# A nanobody against a Flavobacterium lipid-binding hydrolase

An arginine marks this site on the target, a lipid-binding hydrolase from Flavobacterium. Its long, positively charged side chain extends from a loop beside several strands.

Target sequence: MREIYFFMKKYYYLIITAFLLISCTEDVKFNTPAFQGLKNNVFWRAQNYTAYTKTNGDLIIEGGLGVDAVSLKLPSPTPKTYILGVDNLTTASYLNRFTADTPEFATGTNKGSGQIVITEFNAEKMTISGTFRFNAPNTDDKDLENPSVTFTEGVFYKIPYTPTANF

Starting nanobody: EVQLVESGGGVVQPGGSLRLSCAASGFTDSIYLMAWYRQAAGIERELIASISSSDNTFYVDSVKGRFTISRDNSENTMYLQMNSLRAEDTGLYYCARAESPLLKFAYWGQGTLVTVSS

Modelled complex:
Amino acid sequence: MREIYFFMKKYYYLIITAFLLISCTEDVKFNTPAFQGLKNNVFWRAQNYTAYTKTNGDLIIEGGLGVDAVSLKLPSPTPKTYILGVDNLTTASYLNRFTADTPEFATGTNKGSGQIVITEFNAEKMTISGTFRFNAPNTDDKDLENPSVTFTEGVFYKIPYTPTANF
Amino acid sequence: EVQLVESGGGVVQPGGSLRLSCAASGFTDSIYLMAWYRQAAGIERELIASISSSDNTFYVDSVKGRFTISRDNSENTMYLQMNSLRAEDTGLYYCARAESPLLKFAYWGQGTLVTVSS
């Protein structure tokens, strides 16, 4: 009886401690909606964002900050991990629109790397959430000073989407 | 066939005003970005201002507070109101349009010349 009580109390404290550690890691809150991350290790947060689905089922999620634009393309809004750099169905792109030539960095078949994760597709609230990270090579291989762009710790959180895109 | 046509360029004194127009025709995409670019002598076309189909605006620092971009959906027309013009505002002004995905400016007008001189 006493040893059983002691073992139960010991495991009870271990369970509580583990639960408290899990709770401490879940309280990252974002101002909603959010589209943000680290662009080449510098904090970057879109001020404008759009999400929409095409009639063929493709999902487009785009964010902009001044001249910068990020575009994520996925073949579906289904919650799962989508791998970048292996095909042209799932892609990530960055554009700089300051000059008319619009330098572009893009993943594609055998180009770049990373992933997009859809964590929630909420059809009732018409929102989408997930994470992303990518390394995308410059499509202009003559620009040796800017060979690629890297986004890390990317998040899109409760982005409203429009299911009516006629693309 | 899609088309962008600029108008309103001309010669104006420093401190003066001009209003540029860009008429868009043949476009069907409801999600877009439109912009004014300026090309001064010996320089690439550079962004001046942009406006989205949701009326979100952006201005480069050199024109902020002097220029106002706007649009009229019923006329498919974008405007640039240019006030307090300076000699460095001289250049060829281009209307541009970008459509999803990527919002890359794929459509351009032929430009309208603005000359700021005394």
């Amino acid at each position: 009886m006493r040893e059983i009580y002691f073992f139960m109390k010991k495991y009870y404290y271990l369970i509580i401690t583990a639960f408290l550690l899990i709770s401490c890691t879940e309280d990252v809150k974002f101002n909603t909606p959010a589209f943000q991350g680290l662009k080449n290790n510098v904090f970057w947060r879109a001020q404008n964002y759009t999400a929409y689905t095409k009639t063929n089922g493709d999902l487009i999620i785009e964010g902009g900050l001044g001249v910068d634009a990020v575009s994520l393309k996925l073949p579906s809004p289904t919650p799962k991990t989508y791998i970048l750099g292996v095909d042209n169905l799932t892609t990530a792109s960055y554009l700089n629109r300051f000059t008319a030539d619009t330098p572009e960095f893009a993943t594609g078949t055998n180009k770049g790397s990373g992933q997009i994760v859809i964590t929630e597709f909420n059809a009732e609230k018409m929102t989408i959430s997930g994470t992303f990270r990518f390394n995308a090579p410059n499509t202009d291989d003559k620009d040796l000073e800017n060979p690629s762009v890297t986004f890390t710790e990317g998040v899109f959180y409760k982005i409203p989407y429009t299911p009516t895109a006629n693309f | 066939e899609v088309q962008l046509v600029e108008s309103g360029g001309g010669v104006v004194q420093p401190g003066g005003s001009l209003r540029l127009s860009c008429a868009a025709s043949g476009f069907t995409d409801s999600i877009y970005l439109m912009a004014w670019y300026r090309q001064a002598a010996g320089i690439e076309r550079e962004l001046i201002a942009s406006i989205s189909s949701s009326d979100n605006t952006f201005y480069v620092d050199s024109v902020k507070g002097r220029f106002t971009i706007s649009r009229d959906n019923s006329e498919n027309t974008m405007y640039l109101q240019m006030n307090s013009l300076r000699a460095e505002d001289t250049g060829l002004y281009y209307c541009a349009r970008a459509e999803s995905p990527l919002l890359k400016f794929a459509y351009w007008g032929q430009g309208t010349l603005v000359t700021v001189s005394s």

All structures and binding changes here are computed predictions, not laboratory measurements. Numbering runs sequentially along each chain and follows no antibody scheme. Each round edits the current lead, initially the starting nanobody.

## CDR3, CDR2 and the target's loops

In round 1, with Leu102→Ile, Lys104→Phe and Ala106→Gly in CDR3, predicted affinity falls sharply. In the lead, Lys104 forms a salt bridge with target Glu104, Leu102's backbone hydrogen-bonds to target Glu62, and Ala106 has no steady partner. The variant cannot be placed reliably, so the cause is unresolved.

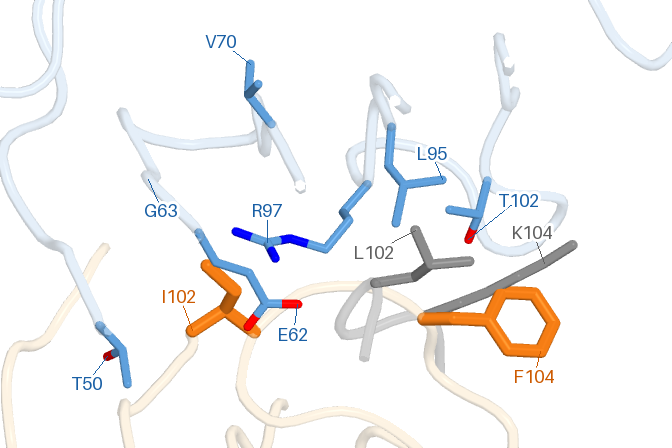
Leu102→Ile and Lys104→Phe are overlaid on the lead's pose, with old side chains gray, new ones orange, and target residues including Glu62 and Arg97 blue. Dashes in these pictures mark polar contacts in a single prediction; the text counts only contacts that most of the models share.

Round 2's variant, with Asn56→Ser in CDR2, Leu102→His and Leu103→Asn, is predicted to bind about as well as the lead, which stays. His102 hydrogen-bonds to target Glu62, and Asn103's backbone to target Arg97. Position 56 loses its bond to target Asn48, so gains and losses may cancel.

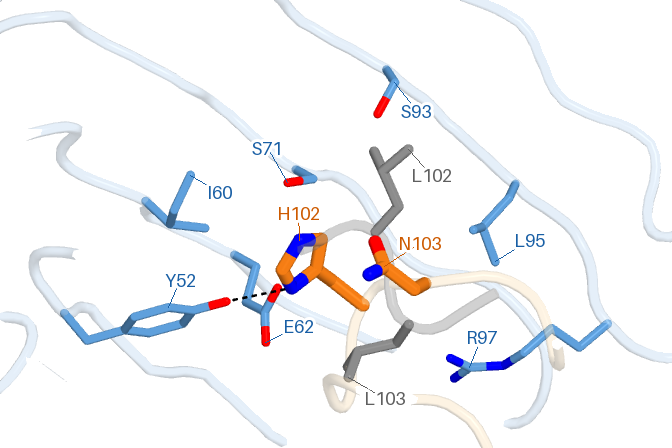
Leu102→His and Leu103→Asn appear with target Glu62, Leu95 and Arg97.

With Asn56→His, Phe58→Ala and Lys104→Met in round 3, modelled binding comes out far weaker, with no dependable pose. The edits remove a CDR2 ring lying against target Gly66 and Val67 and the charge facing target Glu104. Either loss could contribute.

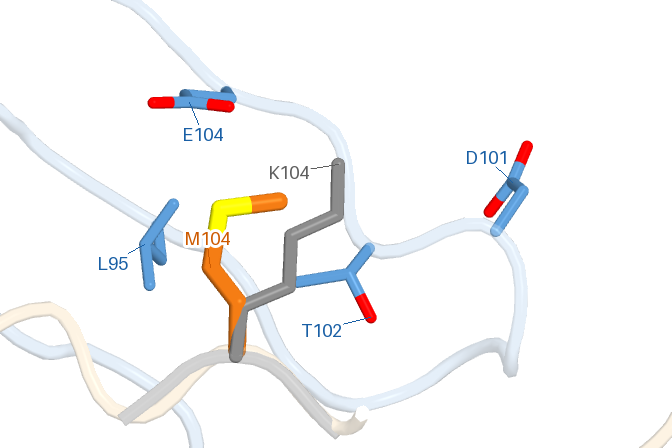
Lys104→Met is overlaid on the lead's pose near target Thr102 and Glu104.

With Pro101→Leu, Leu103→Asn and Lys104→His in round 4, predicted affinity falls. His104 touches target Leu95 and Thr102 but makes no salt bridge, and binder Leu102 loses its backbone bond to target Glu62. A new bond from Leu101's backbone to target Arg97 apparently fails to compensate.

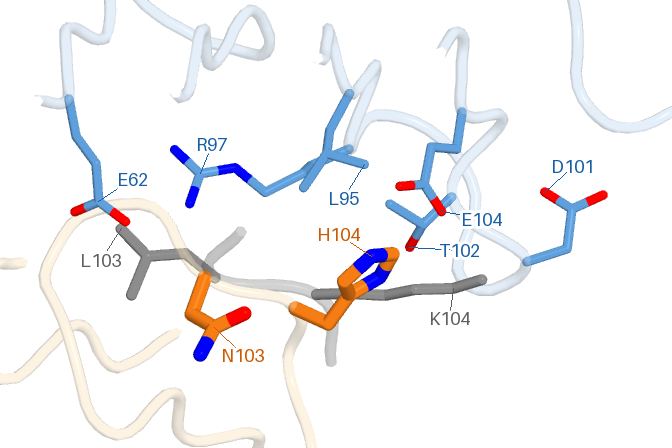
Lys104→His and Leu103→Asn appear with target Leu95, Arg97 and Glu104.

Round 5's Phe58→Asn variant is predicted to bind far worse. Asparagine gains a hydrogen bond to the backbone of target Gly66 but loses the ring's contact with target Val67. This single edit suggests that broad nonpolar coverage of the loop is worth more than a polar bond.

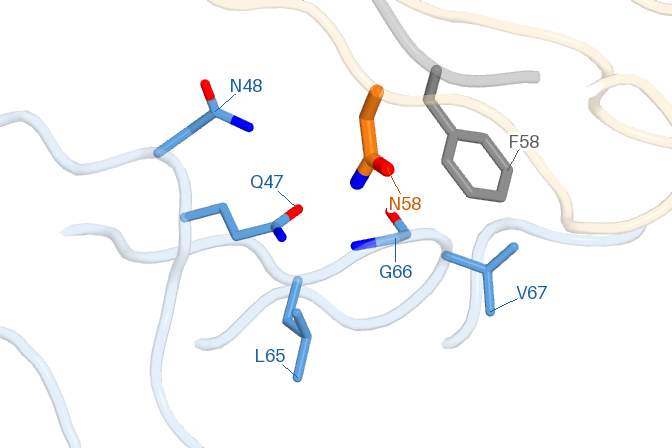
Phe58→Asn appears with target Gly66 and Val67.

## The strand face and target Arg97

With Leu102→Phe in round 6, computed binding comes out stronger, and this variant becomes the current lead. Where leucine offers a backbone bond to target Glu62, phenylalanine spreads across target Asn48, Tyr49, Thr50, Glu62, Gly63 and Gly64. The pose also shifts, so the gain may reflect a reseated binder as well as the ring itself.

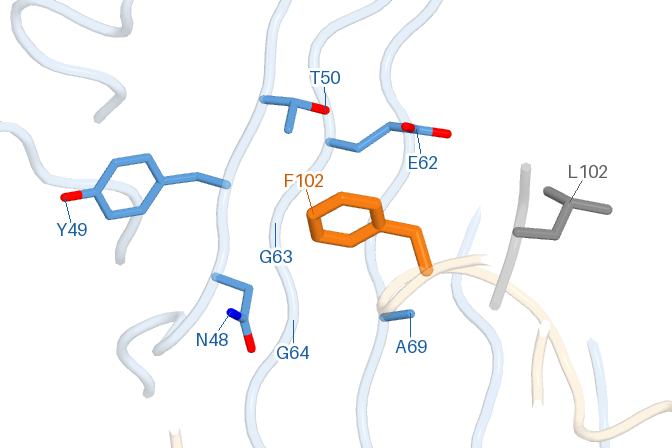
Leu102→Phe appears with target Asn48, Tyr49 and Glu62, with the old binder overlaid on the new pose.

In round 7, with Asp29→Phe and Leu33→Glu in CDR1 plus Leu103→Phe, predicted affinity rises, and all three edits carry forward. Glu33 forms a salt bridge with target Arg97, which leucine only grazes. Phe103 keeps a backbone bond to that arginine and adds packing against target Glu62, Ala69, Val70, Ser71 and Leu95. Charge pairing and added packing both plausibly help, though neither is isolated. Phe29 makes no lasting contact.

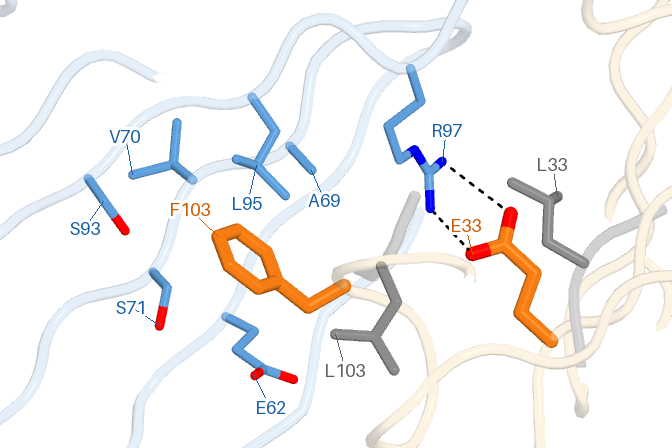
Leu103→Phe and Leu33→Glu appear with target Ala69, Leu95 and Arg97.

Round 8's variant, with Pro101→His, Phe103→Gln and Phe105→Tyr, is expected to bind worse. Gln103 trades the ring's broad packing for a hydrogen bond to target Glu62. That seems the likeliest cost, since Tyr105 still rests on target Arg97 and His101 keeps proline's contacts.

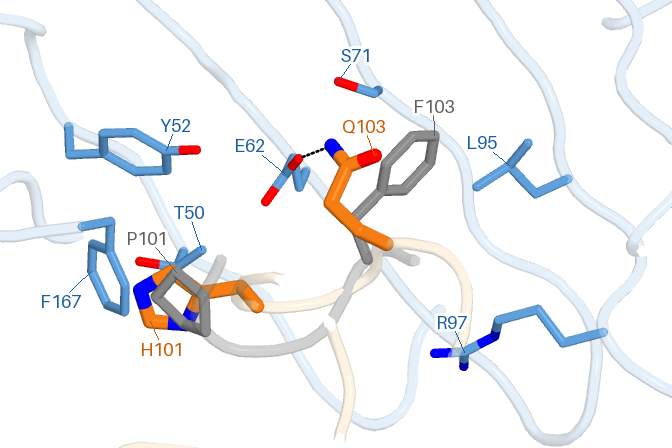
Phe103→Gln and Pro101→His appear with target Tyr52, Glu62 and Leu95.

With Phe105→Asp alone in round 9, predicted binding comes out far weaker, and no reliable pose emerges. The lead's Phe105 lies against target Arg97. Although aspartate could in principle pair with arginine, this position appears to need a ring's bulk more than an opposite charge.

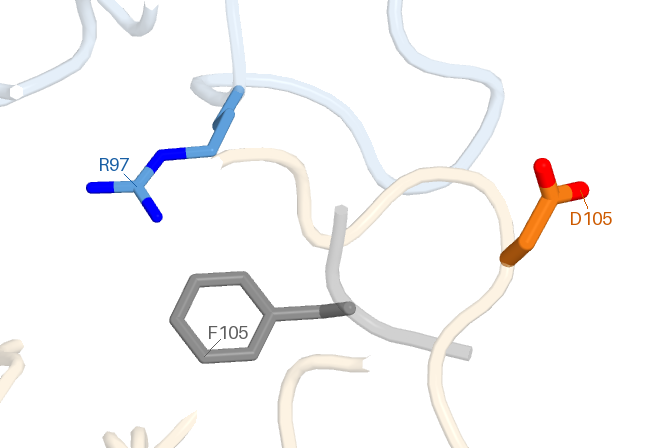
Phe105→Asp is overlaid on the lead's pose beside target Arg97.

## Around target Glu62 and Phe167

With Glu33→Asp, Thr57→Leu and Ser100→Lys in round 10, computed affinity falls. The shorter Asp33 scarcely reaches target Arg97 and loses the salt bridge. In CDR3, Lys100 swaps a hydrogen bond to target Glu62 for contact with target Phe167, while CDR2 position 57 stays peripheral. The acid's reach may be what matters.

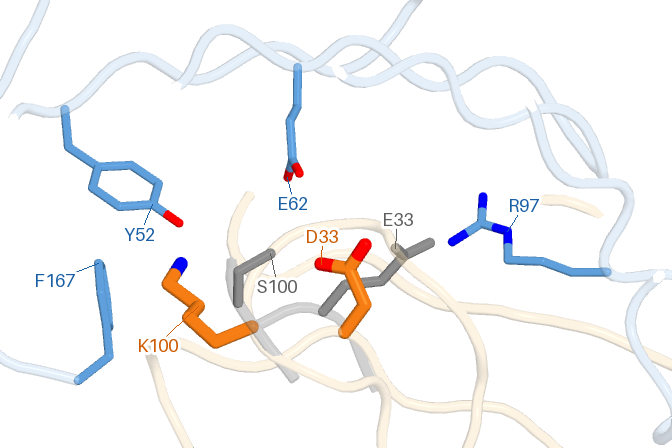
Ser100→Lys and Glu33→Asp appear with target Glu62, Arg97 and Phe167.

Round 11's variant, with Thr57→Ala, Pro101→Val and Phe102→His, is predicted to bind about equally and is not kept. Val101 preserves contact with target Thr50 and Phe167. His102 covers less of the strands but bonds through its backbone to target Glu62, perhaps an even trade.

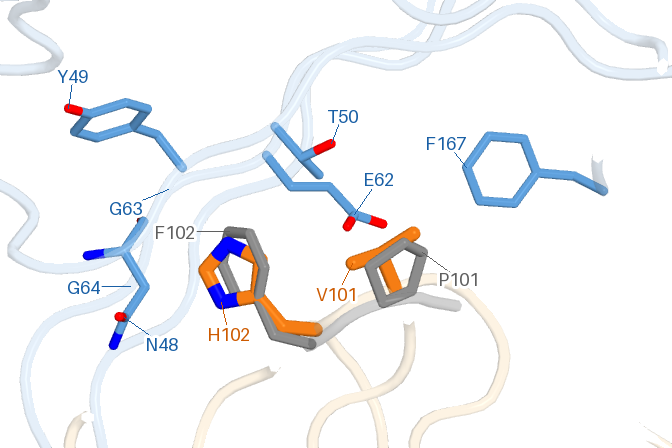
Phe102→His and Pro101→Val appear with target Thr50, Glu62 and Phe167.

With Glu33→Trp, Phe58→Leu and Phe103→Thr in round 12, modelled binding comes out far weaker. Trp33 meets target Asn48 and forms no salt bridge, Leu58 misses target Val67, and Thr103 only skims the surface that phenylalanine covers. Any of these losses could contribute.

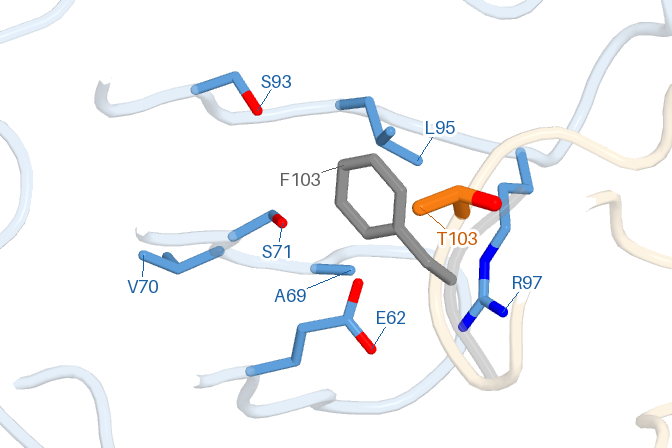
Phe103→Thr appears with target Ala69, Leu95 and Arg97.

With Ser100→Val in round 13, predicted affinity stays about where it is, and the lead is unchanged. Valine cannot make serine's hydrogen bond to target Glu62 and hardly contacts the target, so that bond appears dispensable.

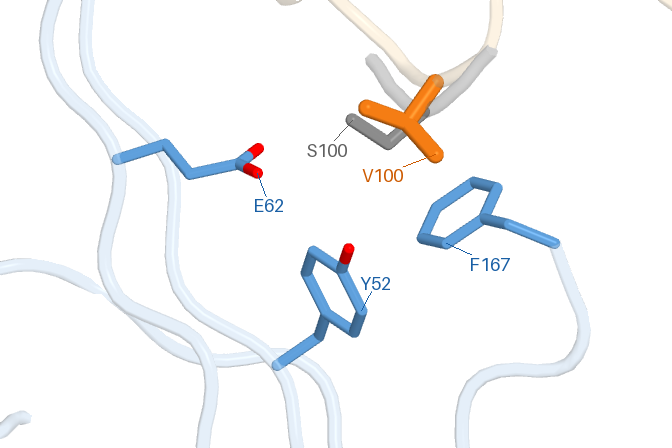
Ser100→Val appears with target Tyr52, Glu62 and Phe167.

Round 14's variant, with Tyr32→Phe in CDR1, Ser100→Thr and Pro101→Arg, is expected to bind about as well and is not kept. Thr100 retains the bond to target Glu62, and Phe32 eases away from target Phe167. Arg101 exchanges proline's contacts for target Tyr52 and a hydrogen bond to target Thr162, suggesting an accommodating edge.

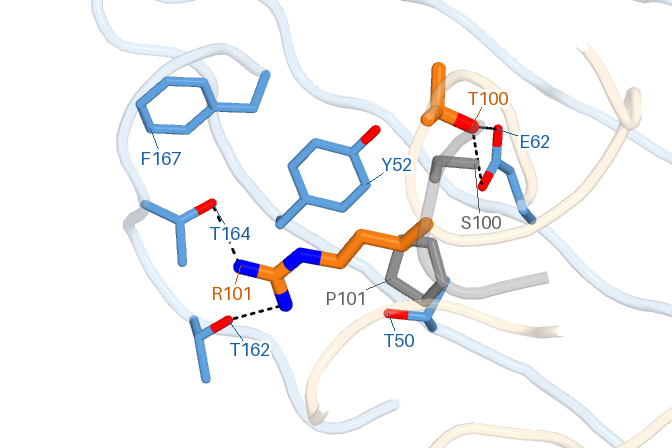
Pro101→Arg and Ser100→Thr appear with target Tyr52, Glu62 and Thr162.

With Phe58→His, Pro101→Gln and Phe103→Thr in round 15, computed binding comes out weaker. His58 loses target Val67, and Gln101 makes only glancing contact. Thr103 keeps the backbone bond to target Arg97 without the ring's packing, so reduced nonpolar contact is a plausible cause.

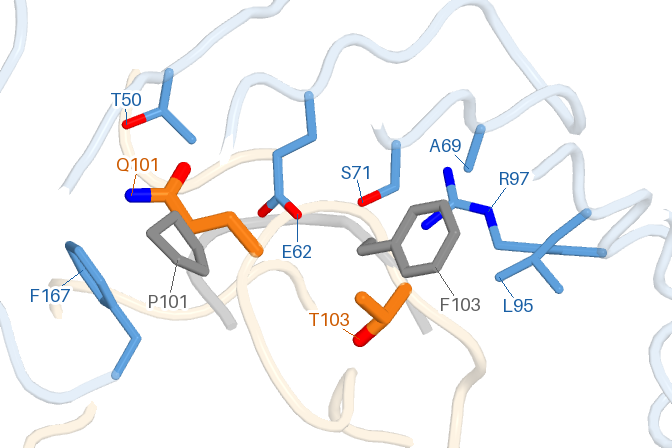
Phe103→Thr and Pro101→Gln appear with target Leu95, Arg97 and Phe167.

With Tyr32→Phe, Asp55→Gly and Phe102→Leu in round 16, predicted affinity rises, giving a new lead. Phe32 stays against target Phe167, and CDR2 position 55 has no steady contact before or after. Leu102 covers less than the ring but bonds through its backbone to target Glu62, while binder Pro101 and Phe103 gain contact with target Tyr52 and Glu104, respectively. These modest changes do not clearly explain the gain.

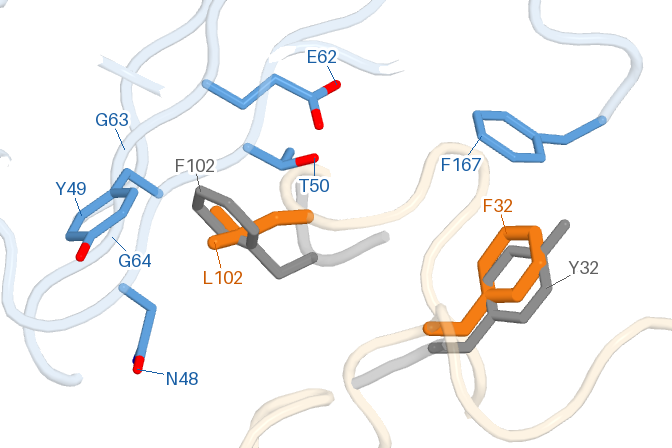
Phe102→Leu and Tyr32→Phe appear with target Asn48, Glu62 and Phe167.

Round 17's variant, with Glu33→Trp, Ser100→Met and Phe105→Val, is predicted to bind far worse and has no trustworthy pose. It removes both an acid and a ring that engage target Arg97, probably a greater loss than serine's bond to target Glu62.

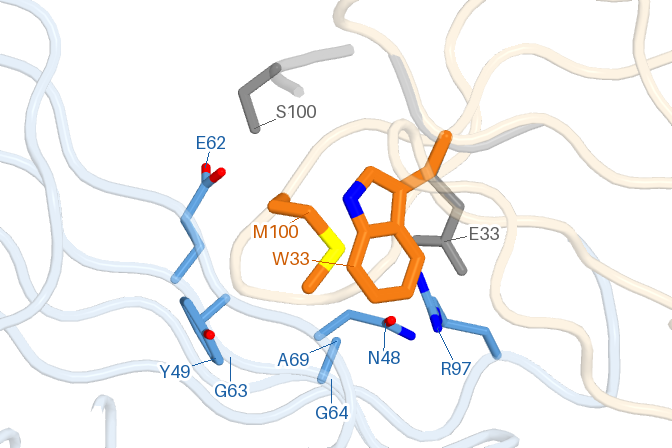
Glu33→Trp and Ser100→Met are overlaid on the lead's pose near target Asn48, Glu62 and Arg97.

## The whole interface

The best design overall comes from round 16: EVQLVESGGGVVQPGGSLRLSCAASGFTFSIFEMAWYRQAAGIERELIASISSSGNTFYVDSVKGRFTISRDNSENTMYLQMNSLRAEDTGLYYCARAESPLFKFAYWGQGTLVTVSS

It differs from the start by Asp29→Phe, Tyr32→Phe, Leu33→Glu, Asp55→Gly and Leu103→Phe. Its predicted binding is far stronger, and its interface is confidently modelled.

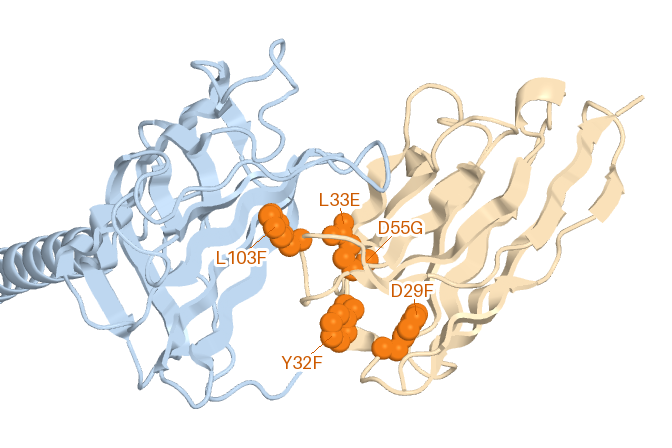
The final complex shows the target in pale blue and the binder in pale orange, with side chains that differ from the start as orange spheres.

The predictions favor a binder that surrounds target Arg97, with glutamate at 33 for a salt bridge, phenylalanine at 105 for packing, and a backbone bond from 103. They also favor phenylalanine at 103, over the strands around target Ala69 and Leu95, and at 58, against target Gly66 and Val67. Single edits support the rings at 58 and 105, whereas the evidence for 33 and 103 comes from combinations.

Binder position 102 suits leucine or phenylalanine, depending on the accompanying edits, while 100 and 101 tolerate several side chains. Every variant replacing binder Lys104 fares worse, though always alongside other edits, and in the best design it touches target Leu95 without a salt bridge. The binder's framework residues Tyr37, Arg45, Glu46, Leu47, Val60 and Trp108 hold the target loop from Arg97 to Ala100, but no edit tests them.

The predictions argue against shortening or removing the binder's acid at 33, and against trading its rings at 58, 103 and 105 for smaller or polar side chains, even ones that offer a new hydrogen bond.